# Tuning a minibinder against a cupin protein

The target is a cupin type-2 domain-containing protein from Myxococcota, possibly a single domain of it.

Target sequence: MVAPMRRIALTAFPLLALACGGAAPAGWTTPRSVELVGESDRPLAARTIVDEPGVRVLSIRIAPGGRLPEHVIPHPVCITAVAGEGTVLVDGEPHRLDGEHVVLVPTGQPHVVEPAPDQALLLVVHQLRGARGPDAP

The binder is a 74-residue miniprotein.

Starting sequence: QKNFDFSSPDFKLPPAVIKYAVLKNAGKDIADAEKKFNAALDSPAMTKEKKEEMAEFFVEILGDKEIARAILAR

Predicted structure:
Amino acid sequence: MVAPMRRIALTAFPLLALACGGAAPAGWTTPRSVELVGESDRPLAARTIVDEPGVRVLSIRIAPGGRLPEHVIPHPVCITAVAGEGTVLVDGEPHRLDGEHVVLVPTGQPHVVEPAPDQALLLVVHQLRGARGPDAP
Amino acid sequence: QKNFDFSSPDFKLPPAVIKYAVLKNAGKDIADAEKKFNAALDSPAMTKEKKEEMAEFFVEILGDKEIARAILAR
Repeated sequence: MVAPMRRIALTAFPLLALACGGAAPAGWTTPRSVELVGESDRPLAARTIVDEPGVRVLSIRIAPGGRLPEHVIPHPVCITAVAGEGTVLVDGEPHRLDGEHVVLVPTGQPHVVEPAPDQALLLVVHQLRGARGPDAP
Repeated sequence: QKNFDFSSPDFKLPPAVIKYAVLKNAGKDIADAEKKFNAALDSPAMTKEKKEEMAEFFVEILGDKEIARAILAR
């Protein structure tokens, strides 16, 4: 179980963390460079970069031989490979993902992400929630 | 703290959980989907560890704490 109180109560910088949410994403109000998920001993590692009503952005690293398992997002999704290449399976159909191709997944379509053989795949994923959040049909 | 491996071939979101999440987040009628969601989570094959793993996936990847909490409540 994930409890919101644990992430809030234990932050090491209470002066600034209350305004910015501490370890949670700082939002989209200040320009900044954001470090993507780096090397990890986990086969799949993720970090939320931005979580706003109109968009959620996350960094995901998939180790060689790993995968992002089948799931559905209730918004359009743009999947971008920052490093490595692979395939997005949308309803079982392969779509190329590499340095020259992003994959657009329509709302509600199940998809899987797999790195090419022997490669890690570093992703940035945009979950496109709309201009003002979830009032779309 | 658990070190779940979402890349495992054994990790799979049940179709009933996926459908419930889609309908609930779209603000649509969930009465039938909720019954199937509960049945999937109450099945003998759905262990406490599988529920914890699934809930963590909803938080980390899907960004849906509300559904994660609903999974753990069953």

The site on the target combines strand residues, including Leu44 and Arg56, with loops around Arg42 and from Gly66 to His75. The binder meets it with its N-terminal loop and its first and third helices.

Every structure and outcome here is computed, and none is measured. Each round is compared with the parent, the best design so far. All mutations are in the binder, and target residues are always identified as such.

## Round 1

Problem: Suppose I introduce leucine in place of Val22, histidine in place of Asn25 and leucine in place of Ala70. What happens to binding?

Solution: Predicted binding increases, and this variant becomes the parent. On the first helix, Val22 touches only target Val72, whereas the longer leucine also reaches target Pro74 and Gly108. His25 keeps the contact with target Pro74, hydrogen-bonds to its backbone and adds packing on target His75. Position 70 makes no lasting contact either way. Fuller coverage of the target loop probably helps, though no mutation is tested alone.

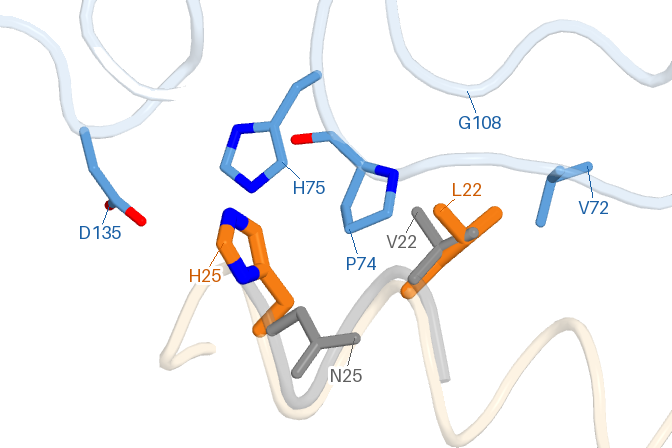
Leucine in place of Val22 and histidine in place of Asn25 near target Val72, Pro74, His75 and Gly108, with old side chains gray, new ones orange and target residues blue. In every panel, a dashed line is a polar contact in that particular model; the description keeps to bonds found in a majority of the models.

## Round 2

Problem: Imagine the parent with valine in place of Phe6, tyrosine in place of Leu13 and leucine in place of His25. How would its affinity compare?

Solution: Predicted affinity is much lower, so the parent stays. No reliable bound structure emerges. In the parent, Phe6 lies against target Leu44 and Pro69, Leu13 against target His71, and His25 against target Pro74 and His75. Valine may be too short to replace the ring, and leucine cannot supply histidine's side-chain hydrogen bond.

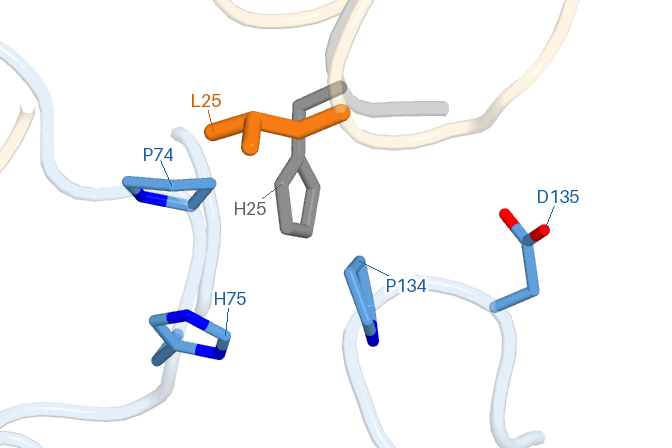
Leucine in place of His25, with target Pro74 and His75.

## Round 3

Problem: What do threonine in place of Val59, valine in place of Leu62 and aspartate in place of Gly63 do to the strength of the complex?

Solution: They are predicted to weaken it and are dropped. Positions 59 and 62 keep their contacts, while Asp63, just past the third helix, meets target Arg56 and forms a salt bridge with target Arg129. However, the binder shifts: its N-terminus gains target Ala46 and Arg47, but Asp5, Phe6 and Ser7 lose target Pro43, Pro69 and Gly66 respectively. The lost packing may outweigh the gains.

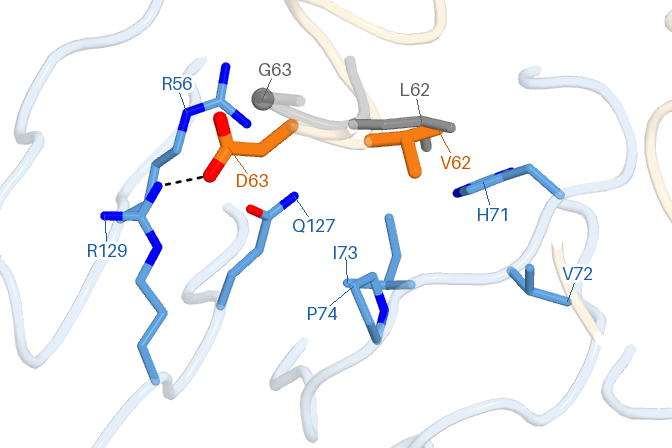
Valine in place of Leu62 and aspartate in place of Gly63, with target Arg56, His71, Ile73 and Arg129.

## Round 4

Problem: Suppose I introduce isoleucine in place of Ser8, phenylalanine in place of Leu13 and arginine in place of His25. What happens to binding?

Solution: Predicted binding decreases sharply, and the parent stands. Ser8 only grazes target Arg67, but Leu13 and His25 rest directly on the target loop, where larger side chains may fit poorly. The variant cannot be placed with confidence, so the cause is uncertain.

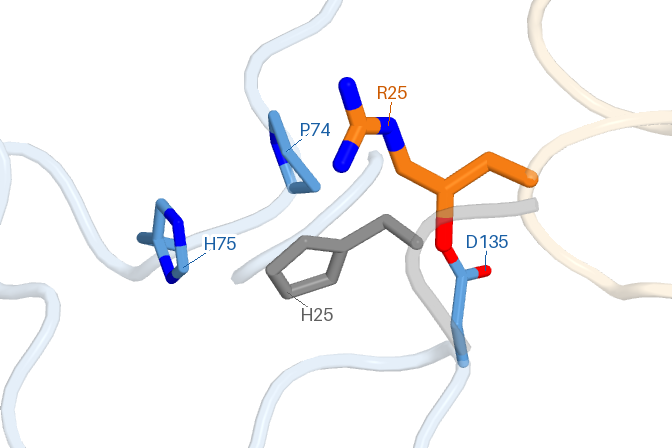
Arginine in place of His25, with target Pro74, His75 and Asp135.

## Round 5

Problem: Imagine a version with serine in place of Asn3, isoleucine in place of Phe4 and valine in place of Ser7. How would its affinity compare?

Solution: Predicted affinity is roughly unchanged, and the parent is retained. The binder shifts, with Ser3 hydrogen-bonding to target Arg47 and Ile4 pairing backbone to backbone with target Ala46. Val7 lies against target Arg42, giving up serine's contacts with target Gly66 and Arg67, while Phe6 loses target Pro69. Gains and losses appear to cancel.

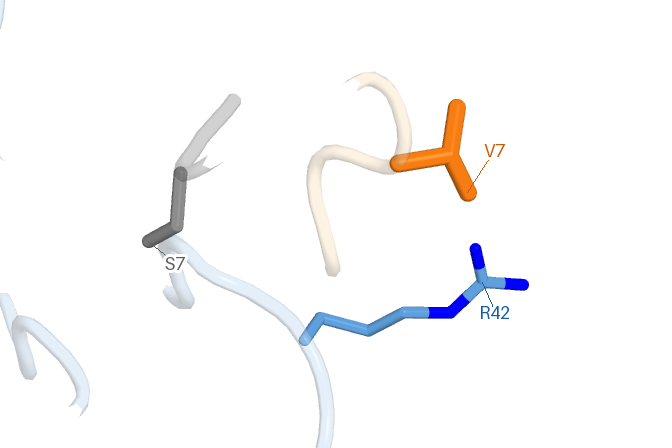
Valine in place of Ser7 beside target Arg42, with the old binder laid onto the new pose.

## Round 6

Problem: What do tyrosine in place of Phe4, serine in place of Ile18 and glutamine in place of Glu56 do to the strength of the complex?

Solution: They strengthen the modelled complex, and all carry forward. Phe4 only brushes target Arg42, whereas Tyr4 hydrogen-bonds to it through its own backbone. Asn3 now packs against that arginine, and Gln56 touches it lightly. This may outweigh two losses: the small Ser18 hardly reaches target Val72, and His25 loses its hydrogen bond to target Pro74.

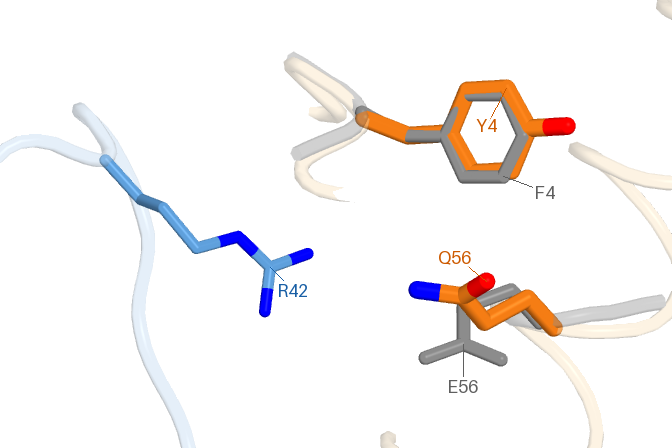
Tyrosine in place of Phe4 and glutamine in place of Glu56, with target Arg42.

## Round 7

Problem: Suppose I introduce asparagine in place of Tyr4. What happens to binding?

Solution: Predicted binding decreases greatly, so Tyr4 stays. The backbone hydrogen bond to target Arg42 disappears, as does the packing of Asn3 on target Arg42 and of Asp5 on target Pro43. Asparagine has the same backbone atoms, so the tyrosine side chain probably helps hold this stretch of loop in position.

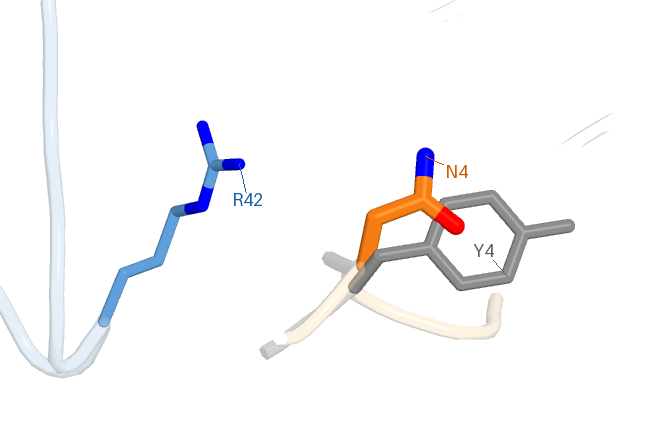
Asparagine in place of Tyr4, with target Arg42.

## Round 8

Problem: Imagine a version that differs only by isoleucine in place of Pro9. How would its affinity compare?

Solution: Expected affinity is far lower than the parent's, and Pro9 remains. The variant has no dependable placement. Pro9 scarcely touches target Arg67, so contacts do not explain the loss. Proline restricts backbone rotation and may help shape the binding loop.

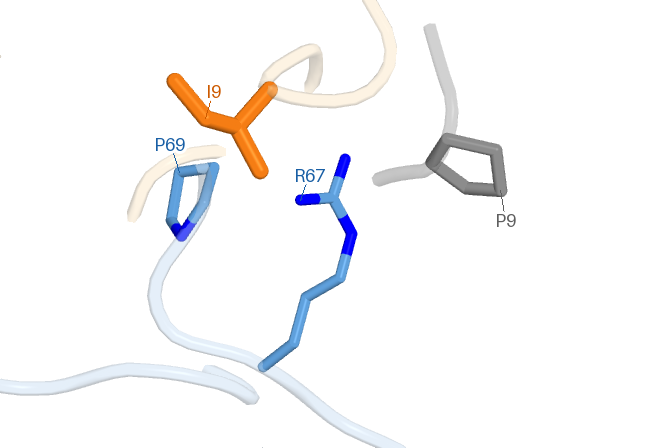
Isoleucine in place of Pro9 near target Arg67 and Pro69, with the variant laid onto the parent's pose.

## Round 9

Problem: What do phenylalanine in place of His25, glutamate in place of Phe57 and aspartate in place of Glu60 do to the strength of the complex?

Solution: They are predicted to weaken it severely and are discarded. No convincing pose is found. Glu57 puts a charge where a ring covers target Pro69 and His71, and Asp60 may be too short for the salt bridge to target Arg42. Replacing His25 could also disturb packing on target Pro74 and His75.

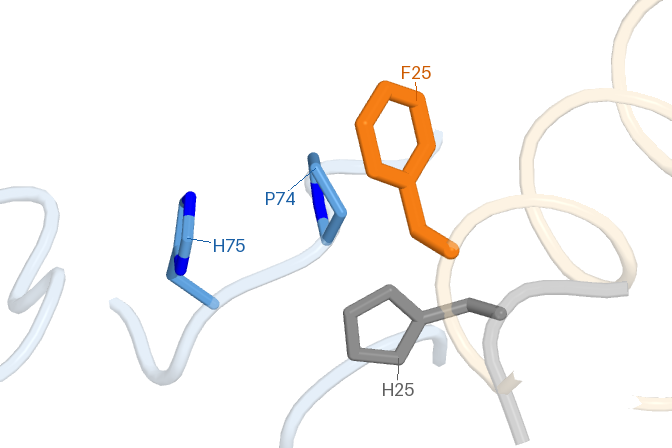
Phenylalanine in place of His25, with target Pro74 and His75.

## Round 10

Problem: Suppose I introduce isoleucine in place of Leu13. What happens to binding?

Solution: Predicted binding increases, and Ile13 joins the parent. Leucine packs against target His71, while isoleucine only skims target Glu70 and His71 in this model, so contacts do not account for the gain. Branching closer to the backbone might steady the binder's loop.

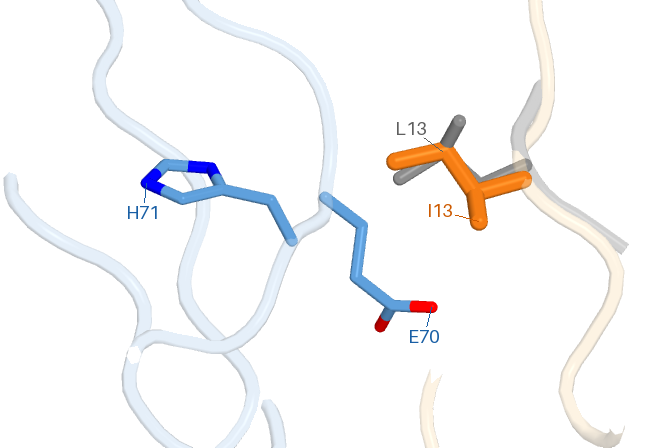
Isoleucine in place of Leu13, with target Glu70 and His71.

## Round 11

Problem: Imagine the parent with leucine in place of Ala21, threonine in place of Ile30 and lysine in place of Arg69. How would its affinity compare?

Solution: Predicted affinity is higher, making this the new parent. Leu21 extends from the first helix onto the nonpolar ring of target Pro74, where alanine makes no lasting contact. Elsewhere, Ile61 gains target Leu68 and His25 loses target His75. Positions 30 and 69 stay off the interface, so the added packing is a plausible cause, though its effect is not isolated.

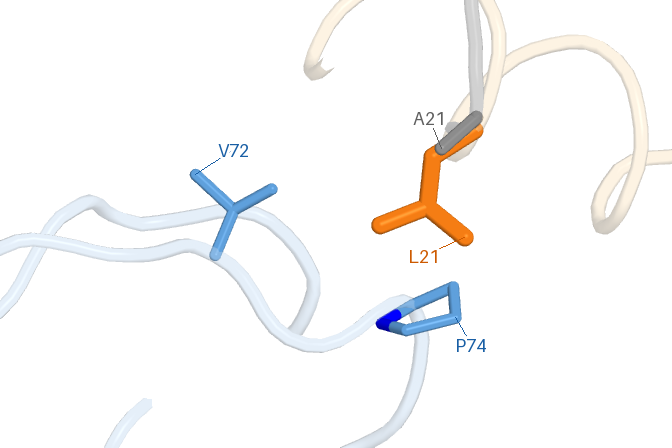
Leucine in place of Ala21, with target Val72 and Pro74.

## Round 12

Problem: What do leucine in place of Phe6, arginine in place of Ile13 and glutamine in place of Ile61 do to the strength of the complex?

Solution: They greatly weaken the modelled complex, and none is kept. The variant's position is unresolved. In the parent, Phe6 and Ile61 both touch target Leu44, Ile61 also meets target Leu68, and Ile13 rests on target His71. Smaller, charged or polar replacements probably suit this largely nonpolar surface less well.

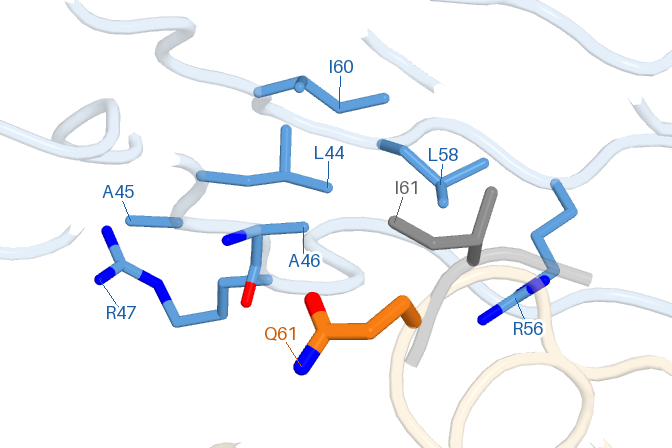
Glutamine in place of Ile61, with target Leu44, Arg56, Leu58 and Ile60.

## Round 13

Problem: Suppose I introduce glutamine in place of Tyr4, aspartate in place of Gln56 and tryptophan in place of Phe57. What happens to binding?

Solution: Predicted binding falls steeply, leaving the parent unchanged. Positions 4 and 56 lose touch with target Arg42. Trp57 still covers target Leu68, Pro69 and His71, but Ser7 loses target Gly66 and Arg67, and Ile13 loses target His71. Removing Tyr4 is already costly in round 7, so tryptophan need not be responsible.

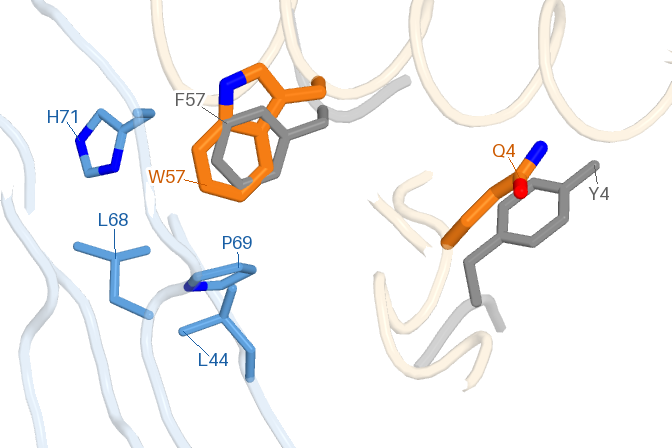
Tryptophan in place of Phe57 and glutamine in place of Tyr4, with target Leu44, Leu68, Pro69 and His71.

## Round 14

Problem: Imagine a version with histidine in place of Asn3, valine in place of Phe57 and glutamate in place of Val59. How would its affinity compare?

Solution: Computed affinity is much lower, and the parent holds. Val57 keeps none of phenylalanine's contacts, suggesting that a small hydrophobic side chain lacks the reach. His3 only grazes target Arg42, and position 59 remains marginal. The binder shifts, losing the Ser7 contacts and the salt bridge from Glu60 to target Arg42.

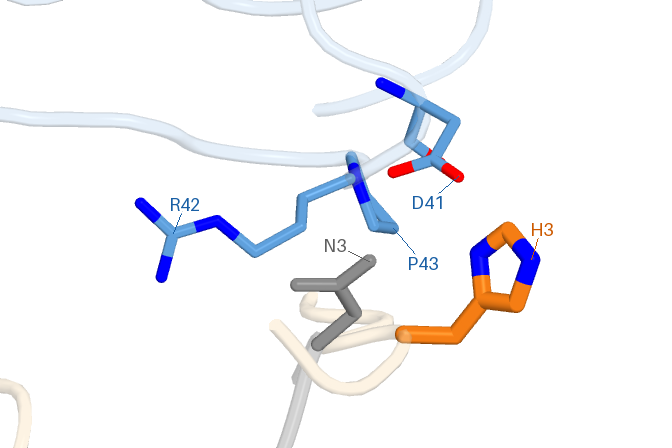
Histidine in place of Asn3 near target Asp41, Arg42 and Pro43, with the old binder laid onto the new pose.

## Round 15

Problem: What do isoleucine in place of His25, leucine in place of Val59 and glutamine in place of Ile61 do to the strength of the complex?

Solution: They are expected to weaken it greatly and are set aside. No trustworthy pose results. As in round 12, a polar amide replaces the isoleucine lying on target Leu44 and Leu68, which makes Gln61 a suspect. Val59 is peripheral, but changing His25 beside target Pro74 may also contribute.

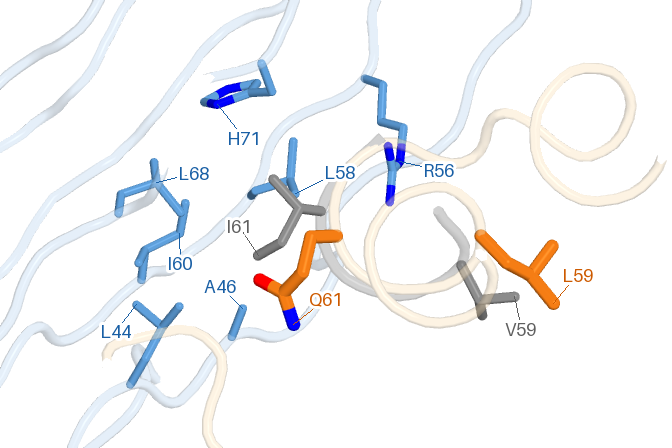
Glutamine in place of Ile61 and leucine in place of Val59, with target Leu44, Arg56 and Leu68.

## Round 16

Problem: Suppose I introduce leucine in place of Phe6, tyrosine in place of Phe57 and lysine in place of Ile61. What happens to binding?

Solution: Predicted binding decreases sharply, so the parent remains. The variant finds no clear seat. The original residues together cover target Leu44, Leu68, Pro69 and His71. Removing a ring while burying a hydroxyl and a charge there is probably costly, since polar groups give up water on binding.

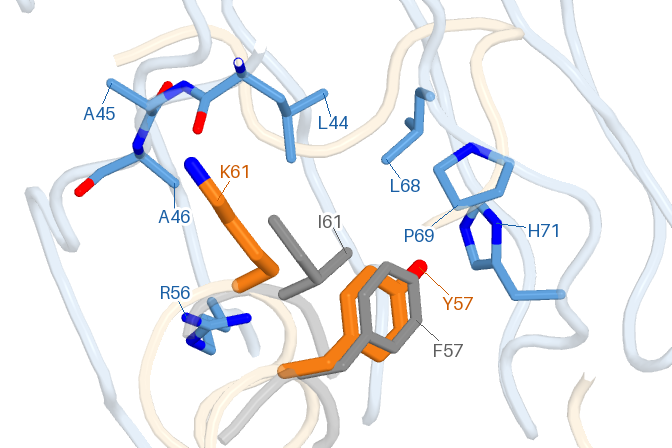
Lysine in place of Ile61 and tyrosine in place of Phe57 near target Leu44, Leu68, Pro69 and His71, with the variant laid onto the parent's pose.

## Round 17

Problem: Imagine the parent with glutamine in place of Ser7, arginine in place of Phe57 and aspartate in place of Glu60. How would its affinity compare?

Solution: Predicted affinity is far lower, and the mutations are dropped. With no reliable pose, the parent offers the only clues. Glutamine may crowd the spot where Ser7 hydrogen-bonds to the backbone of target Arg67, Arg57 brings charge toward target Leu68 and Pro69, and Asp60 shortens the reach to target Arg42.

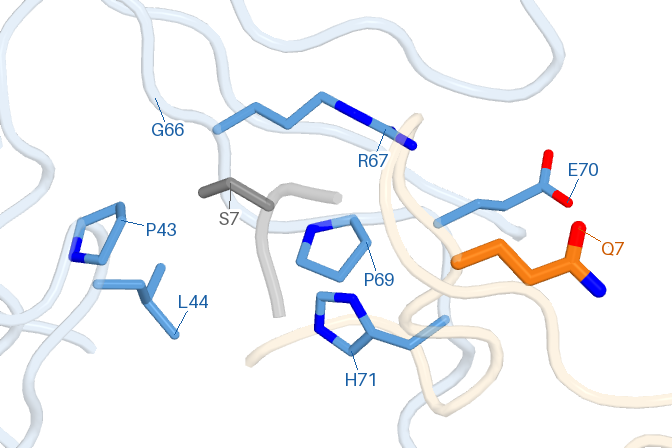
Glutamine in place of Ser7 near target Gly66, Arg67 and Pro69, with the variant laid onto the parent's pose.

## Round 18

Problem: What do lysine in place of Pro9, aspartate in place of Glu60 and asparagine in place of Ile61 do to the strength of the complex?

Solution: They are predicted to weaken it severely, and the parent stays. The bound arrangement is uncertain. Lys9 may loosen the loop, Asp60 may strain the salt bridge to target Arg42, and polar Asn61 seems a poor partner for target Leu44 and Leu68. Their effects cannot be separated.

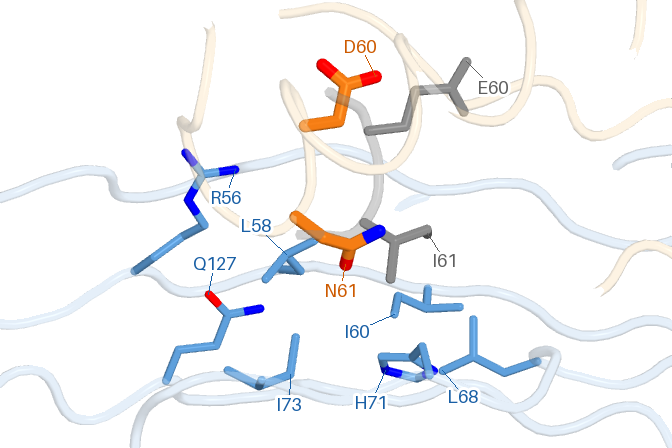
Asparagine in place of Ile61 and aspartate in place of Glu60, with target Arg56, Leu68 and Gln127.

## What this target wants from a binder

The best design comes from round 11 and carries the mutations of rounds 1, 6, 10 and 11. It is predicted to bind far better than the starting design, with a confidently modelled interface.

Final sequence: QKNYDFSSPDFKIPPAVSKYLLLKHAGKDTADAEKKFNAALDSPAMTKEKKEEMAQFFVEILGDKEIAKLILAR

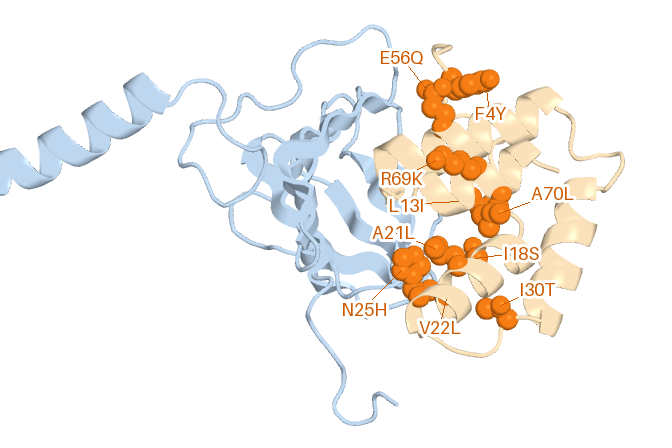
The whole final complex, with the target pale blue, the binder pale orange and side chains that differ from the start as orange spheres.

The predictions favor a hydrophobic center, with Phe6, Phe57 and Ile61 covering target Leu44, Leu68, Pro69 and His71, and Ile13 alongside. On the first helix, they favor leucines at 21 and 22, long enough to join His25 around target Pro74.

Polar contacts frame this center. Target Arg42 meets Asn3, the backbone of Tyr4 and the charge of Glu60. The small Ser7 hydrogen-bonds to the backbone of target Arg67, while the binder's backbone at 60 and 61 engages target Arg56 and, from 61, target Gln127.

The clearest changes to avoid are asparagine in place of Tyr4 and isoleucine in place of Pro9, each a large predicted loss on its own. Combined mutations also argue, less directly, against shrinking Phe6 or Glu60, putting small or charged residues at 57, and putting polar or charged residues at 61.